Side-chain substitutions in a nanobody designed against a DUF4406 protein

The target is a DUF4406 domain-containing protein from Sphingobacteriaceae.

Target sequence: MNKPKLYISGAITGKPDLNRTKFANATKTFRDLGYIVVNPHEICYDLKEDEWNQCMRRCIIALMDCDTVILLDDWQSSTGATVEYQLAFGIGMEVFNIDLFLKCIQP

Starting nanobody, numbered sequentially along the chain: EVQLVESGGGLVRAGGSLRLSCAASLRGFTLDDVALGWFRQDPGKEREFVAAIEGAFGITSYPDSVKGRFTISKDNARNAVYLQMNNLKPEDTAVYYCAVSLSLDLRPERFRYWGQGTQVTVSS

Modelled complex:
């Protein structure tokens, strides 16, 4: 593959609008640059906020099909993002803070 | 912008100890955002991985040649990375380089930013 498949990871629970805008903006940014991007809110579009376990299981399955995790700036406050980080680390995926990844891909 | 400056090298007898320091300037980032490492190189040879620590949880990795003798650590308040080297052997003689990877994983090939190095010499 010429470009890695990206998974966007960050804080959802307890954030205004579950951070949907932050995830959507990151997703659009990388899709405009030609990346295949997984956004957890798109994976869990049909689940309610109290169905966290179901969303997390779907997201883990989607994560395992990705090459690289992109961490949003608030990720360390999130139990879900922490699980995603540790899984990605354990199976050998690249993991970047979003701002660092953007610097890596600039000409 | 990443700038790394090593210090603490010198001459030590076999069986001795040294502690290397690396002052890291990571504009816009902290040590928690990156992976940090130490590599070493003899003249005419390729750089050899020595130690790494990832910034988020402090997970470490070492090759068997130094495991149990060397310890990497970081100090976020000082923006510093350390390598404690115990029970030094003549084969540990090398220039030691501090390194940074912008990915949080510990694979040696991911480290792309390097300091200028500090000489460690272990005499018999």

All structures and outcomes described here come from computational prediction, not measurement, and real binding may differ.

In the first trial, changing the binder's serine 103 to asparagine is predicted to make binding far weaker. Ser103, in CDR3, lies against the target's Phe96 and hydrogen-bonds to the backbone of Val95. With asparagine, the binder cannot be placed on the target with confidence. The larger amide may not fit so close to the target strand, and the starting design remains the current lead.

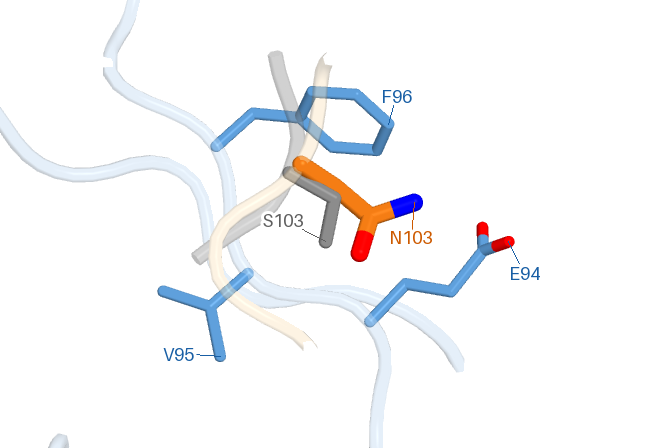
Serine 103 to asparagine near the target's Glu94, Val95 and Phe96, with the old side chain gray, the new one orange and target residues blue. Each close-up shows one of several predicted models, with close polar atoms joined by dashes; a bond that most other predictions lack is treated as absent in the text.

Predicted binding after phenylalanine 29 to glutamine together with leucine 104 to threonine is reduced. The binder's Phe29, in CDR1, rests on the target's Leu100 and Lys103, while Leu104, in CDR3, meets Tyr85 and Val95 and pairs with the Val95 backbone. Both substitutions give up hydrophobic surface, but the resulting complex is too uncertain to show which matters more. Neither is kept.

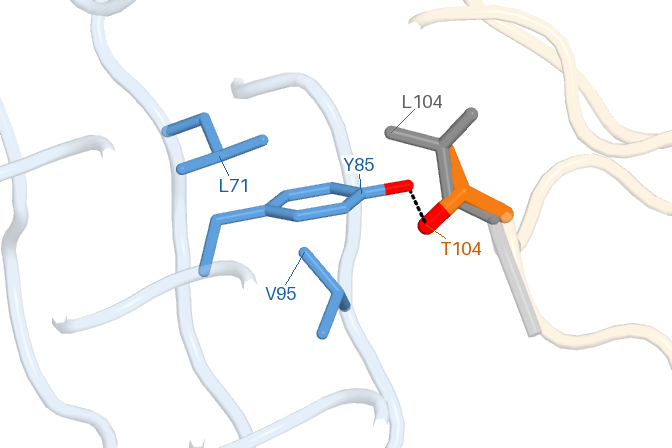
Leucine 104 to threonine, with the target's Leu71, Tyr85 and Val95.

Combining glutamate 54 to aspartate with isoleucine 59 to tyrosine probably gives a looser predicted complex than the current lead. Both CDR2 residues contact the target's Phe89, and Glu54 also hydrogen-bonds to Tyr85. A shorter aspartate might not reach that hydroxyl, although no reliable binding arrangement emerges and the substitutions cannot be judged separately. The pair is dropped.

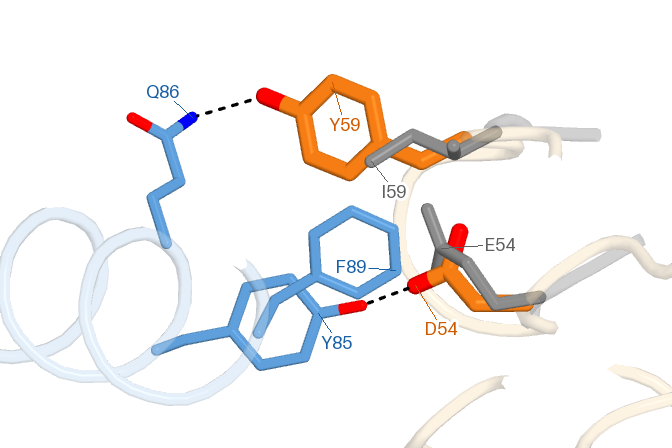
Isoleucine 59 to tyrosine and glutamate 54 to aspartate, with the target's Tyr85, Gln86 and Phe89.

If isoleucine 59 is changed to aspartate, the binder is expected to bind less well. The hydrophobic contact with the target's Phe89 gives way to a complex whose geometry is uncertain. A short, charged side chain is plausibly a poor cover for an aromatic ring, and the current lead stands.

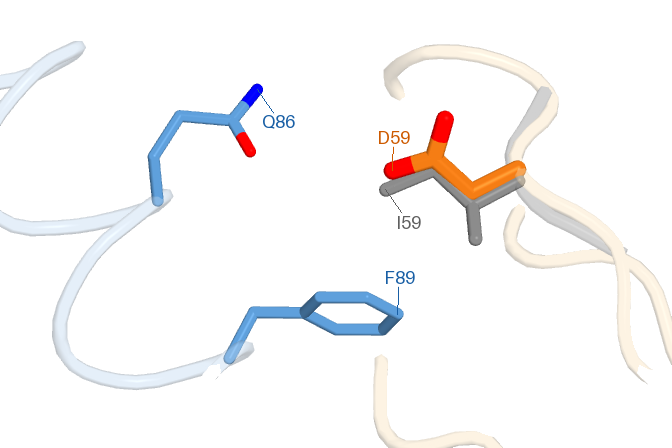
Isoleucine 59 to aspartate, with the target's Gln86 and Phe89.

Modelled binding after isoleucine 59 to tyrosine and leucine 104 to phenylalanine is improved. Tyr59 still lies against the target's Phe89 and adds a hydrogen bond to Gln86. Phe104 keeps leucine's contacts and backbone pairing while extending to the target's Leu71 and Asn97, suggesting that the ring fills this largely hydrophobic site more fully. The binder's Ser103 loses its bond to Val95. Either substitution could account for the gain, and both enter the current lead.

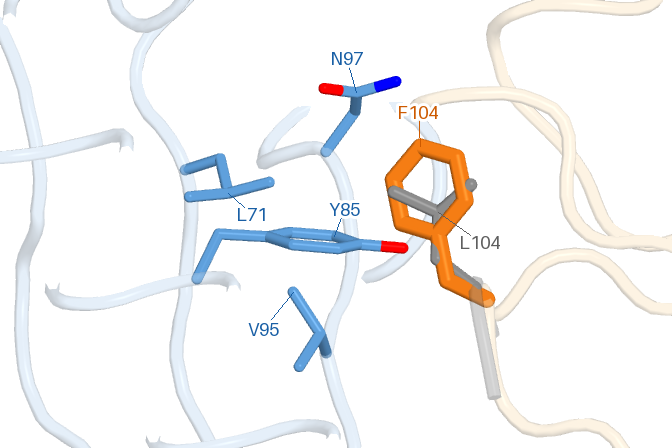
Leucine 104 to phenylalanine, with the target's Leu71, Tyr85, Val95 and Asn97.

Tyrosine 59 to leucine with leucine 102 to methionine gives a complex predicted to be much looser than the current lead. Leu59 still meets the target's Phe89 but cannot hydrogen-bond to Gln86, while Met102, in CDR3, touches the target's Cys104 as leucine does. The missing bond may contribute, but the contacts scarcely explain so large a loss. Both substitutions are discarded.

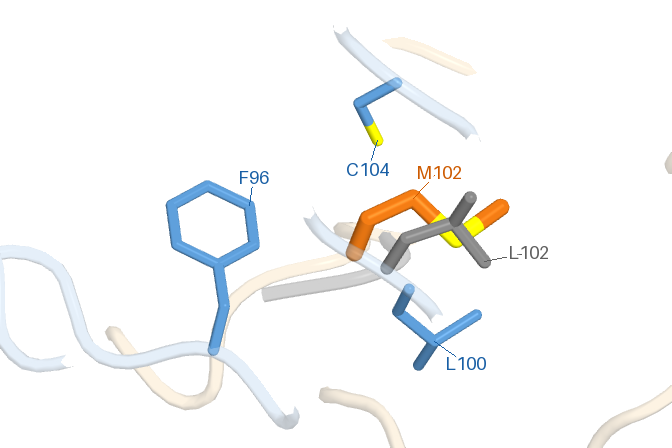
Leucine 102 to methionine, with the target's Phe96, Leu100 and Cys104.

If aspartate 105 is replaced by threonine, the binder is predicted to bind better. Asp105, in CDR3, places a negative charge close to the target's Glu94, whereas neutral threonine only grazes Phe89, Met93, Glu94 and Val95. Relief of charge repulsion is therefore the likely benefit. The binder's Ser103 also regains its bond to the Val95 backbone, and Tyr59 settles against Gln86. Thr105 joins the current lead.

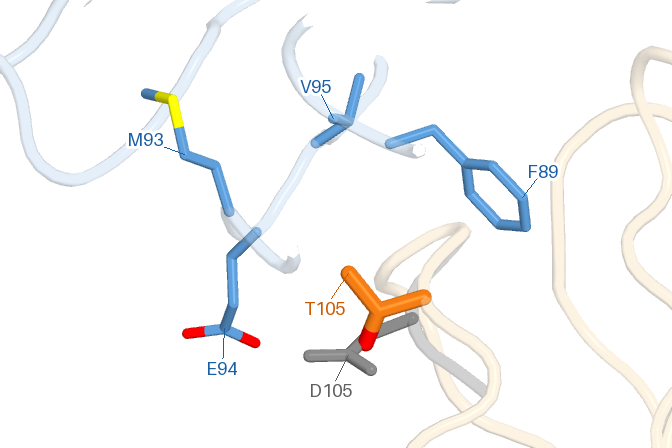
Aspartate 105 to threonine, with the target's Phe89, Met93, Glu94 and Val95.

Computed binding after phenylalanine 104 to tyrosine is essentially unchanged. The ring keeps the same neighbours, and its hydroxyl hydrogen-bonds to the target's Asn97. Further bonds appear from the binder's Asp33, Ser103 and Thr105 to Asn97, Glu94 and the Met93 backbone, respectively. These may only repay the cost of removing polar groups from water, and phenylalanine is retained.

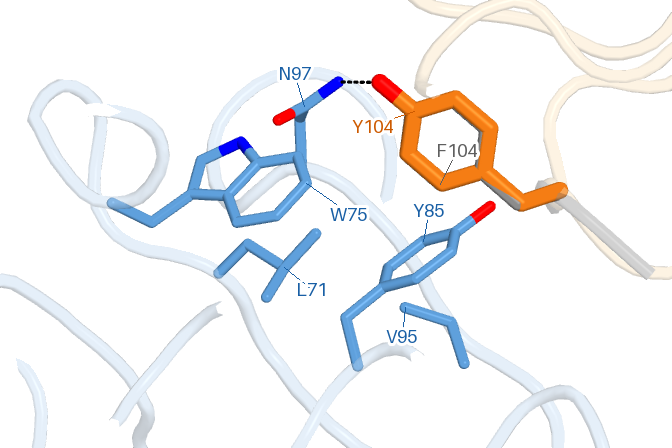
Phenylalanine 104 to tyrosine, with the target's Leu71, Trp75, Tyr85, Val95 and Asn97.

Arginine 107 to serine is probably indistinguishable from the current lead in predicted binding. By this stage the CDR3 arginine only brushes the target's Gly92, and serine makes no lasting contact. The position appears to contribute little, and Arg107 stays.

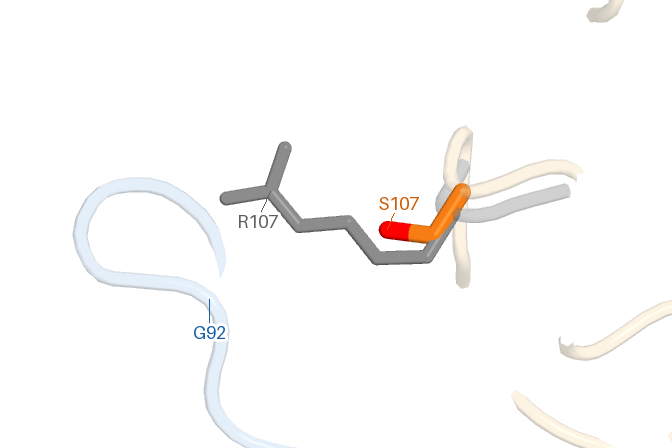
Arginine 107 to serine, with the target's Gly92.

If leucine 102 becomes arginine, the binder is expected to hold the target less well. Leu102 sits against the target's Phe96, Leu100 and Cys104, and arginine loses the Phe96 contact. Its charge probably suits this hydrophobic patch poorly, particularly with the target's Lys103 nearby. Elsewhere the binder's Tyr59 fits less closely against Gln86, and new hydrogen bonds from Ser103 and Thr105 do not compensate. Leucine is kept.

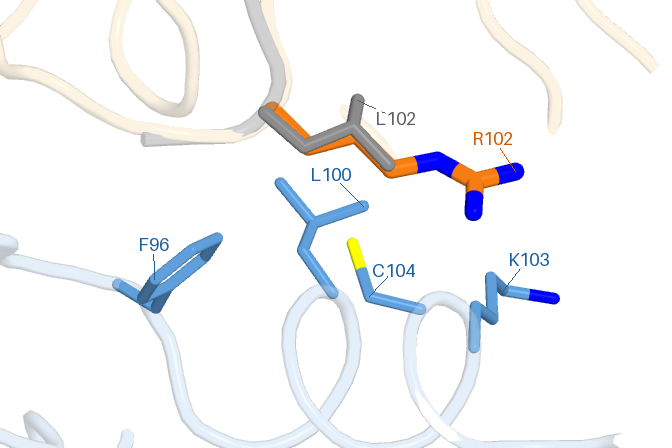
Leucine 102 to arginine, with the target's Phe96, Leu100, Lys103 and Cys104.

Predicted binding after serine 103 to tryptophan is sharply reduced. Tryptophan still touches the target's Phe96 but loses serine's contact with Glu94 and its bond to the Val95 backbone. The binder's Arg110 and Tyr59 also lose their close fit against Glu94 and Gln86. Together with the asparagine result, this suggests that only a small side chain fits here, and serine remains.

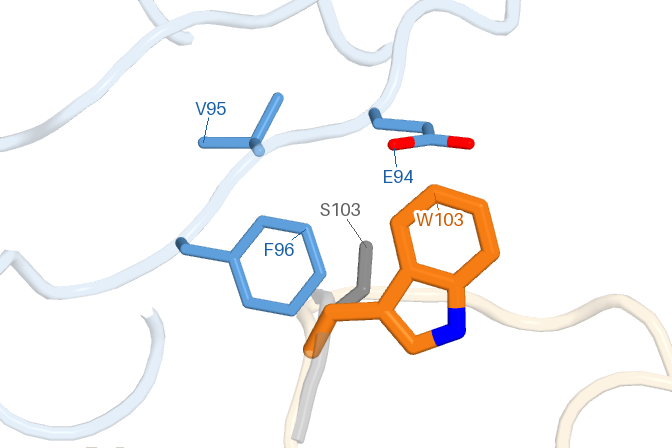
Serine 103 to tryptophan, with the target's Glu94, Val95 and Phe96.

Alanine 35 to serine with leucine 106 to arginine probably gives a tighter predicted complex than the current lead. Position 35, in CDR1, makes no persistent target contact in either form. Arg106, in CDR3, keeps leucine's contact with the target's Phe89 and extends to Gly90, perhaps laying its long chain across the helix. The binder's Phe104 now reaches Phe89, Ser103 bonds to Glu94 instead of Val95, and Phe57 and Tyr59 ease away from Gln86. An indirect effect of Ser35 cannot be excluded, and both substitutions pass into the current lead.

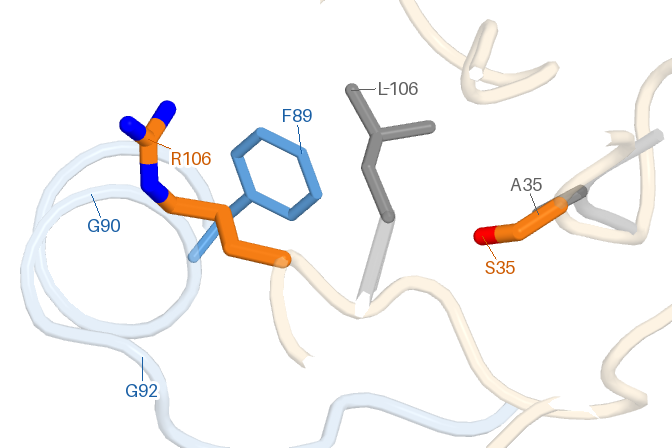
Leucine 106 to arginine and alanine 35 to serine, with the target's Phe89, Gly90 and Gly92.

If aspartate 33 is changed to valine, the binder is predicted to bind more weakly. This CDR1 aspartate only skims the target's Asn97 and Leu100, and valine fits more closely against both. However, the binder's Arg27 now lies near the like-charged Lys103 of the target, and its Phe57 loses contact with Thr82. These shifts may outweigh the local gain, and Asp33 is retained.

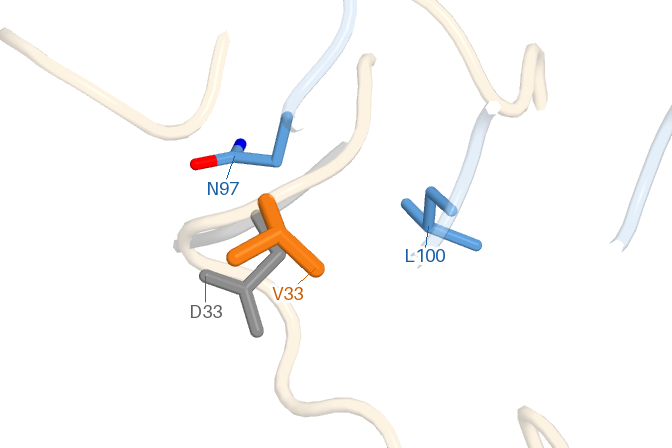
Aspartate 33 to valine, with the target's Asn97 and Leu100.

Modelled binding after phenylalanine 57 to tyrosine is about the same. In CDR2, either ring lies against the target's Trp75 and Tyr85. Tyrosine loses the Thr82 contact, while the binder's Tyr59 moves back against Gln86. The shared aromatic ring seems to be what matters, and the current lead is unchanged.

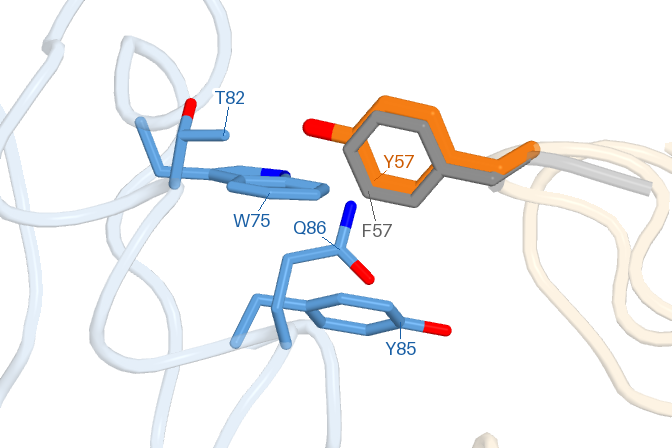
Phenylalanine 57 to tyrosine, with the target's Trp75, Thr82, Tyr85 and Gln86.

Glycine 28 to serine, combined with phenylalanine 57 to tyrosine, is probably level with the current lead in predicted binding. Tyr57 behaves as it does alone. Ser28, in CDR1, makes glancing contact with the target's Lys103 where glycine has no steady partner, apparently too little to matter. Neither is carried forward.

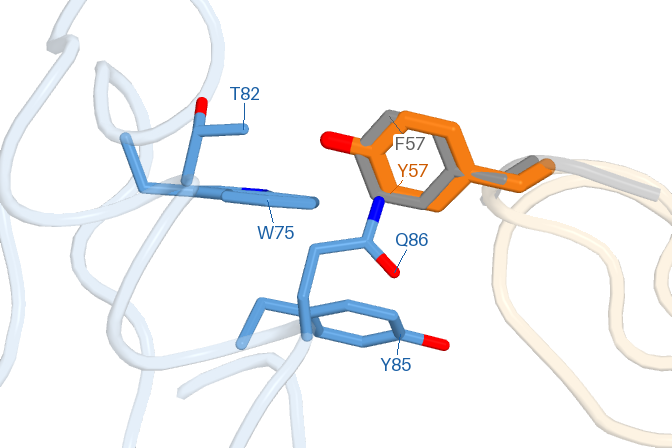
Phenylalanine 57 to tyrosine, from the trial that also changes glycine 28 to serine, with the target's Trp75, Thr82, Tyr85 and Gln86.

If tyrosine 59 is replaced by arginine, the binder is expected to bind about equally well. Arginine likewise covers the target's Phe89 and hydrogen-bonds to Gln86, which the binder's Phe57 now also touches. Length and a polar tip thus seem more important here than aromaticity. Tyr59 stays.

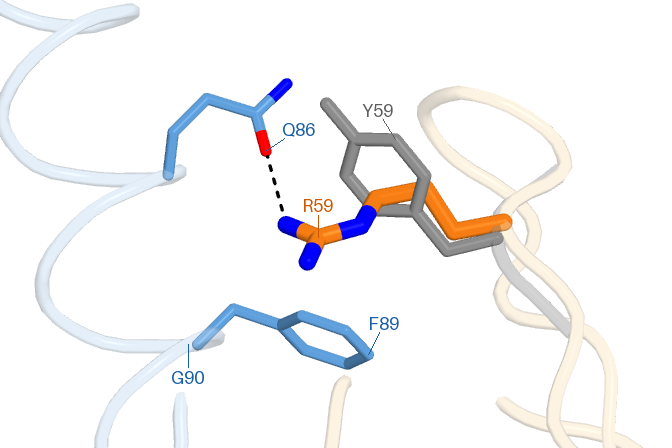
Tyrosine 59 to arginine, with the target's Gln86, Phe89 and Gly90.

The best design overall carries alanine 35 to serine, isoleucine 59 to tyrosine, leucine 104 to phenylalanine, aspartate 105 to threonine and leucine 106 to arginine. It is predicted to bind far better than the starting nanobody, with a confidently modelled interface.

Its sequence is: EVQLVESGGGLVRAGGSLRLSCAASLRGFTLDDVSLGWFRQDPGKEREFVAAIEGAFGYTSYPDSVKGRFTISKDNARNAVYLQMNNLKPEDTAVYYCAVSLSFTRRPERFRYWGQGTQVTVSS

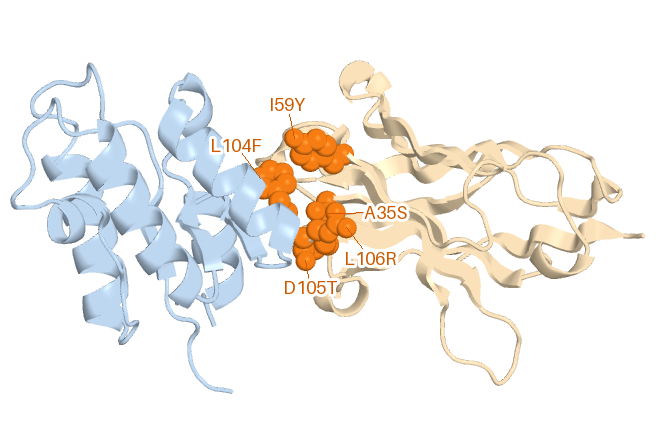
The whole final complex, with the target pale blue, the binder pale orange and the side chains that differ from the start as orange spheres.

The predictions favor a binder that covers the target's helical Tyr85 and Phe89 while pairing with its strand at Val95. An aromatic ring suits binder positions 57 and 104, where phenylalanine and tyrosine serve equally. Position 59 appears to need a long side chain, tyrosine or arginine, that spans Phe89 and bonds to Gln86. The binder's Glu54 bonds to Tyr85, its Arg106 lies over Phe89, and its Phe29 and Leu102 cover the hydrophobic surface around the target's Leu100 and Cys104, although of these only position 102 is varied alone. Around the target's Glu94, the predictions favor a small serine at 103 and a neutral residue at 105, alongside the salt bridge from the binder's Arg110.

They disfavor larger side chains at binder position 103, aspartate at 59 or 105, arginine at 102 and valine at 33. Extra hydrogen bonds or closer local contact do not by themselves ensure stronger predicted binding.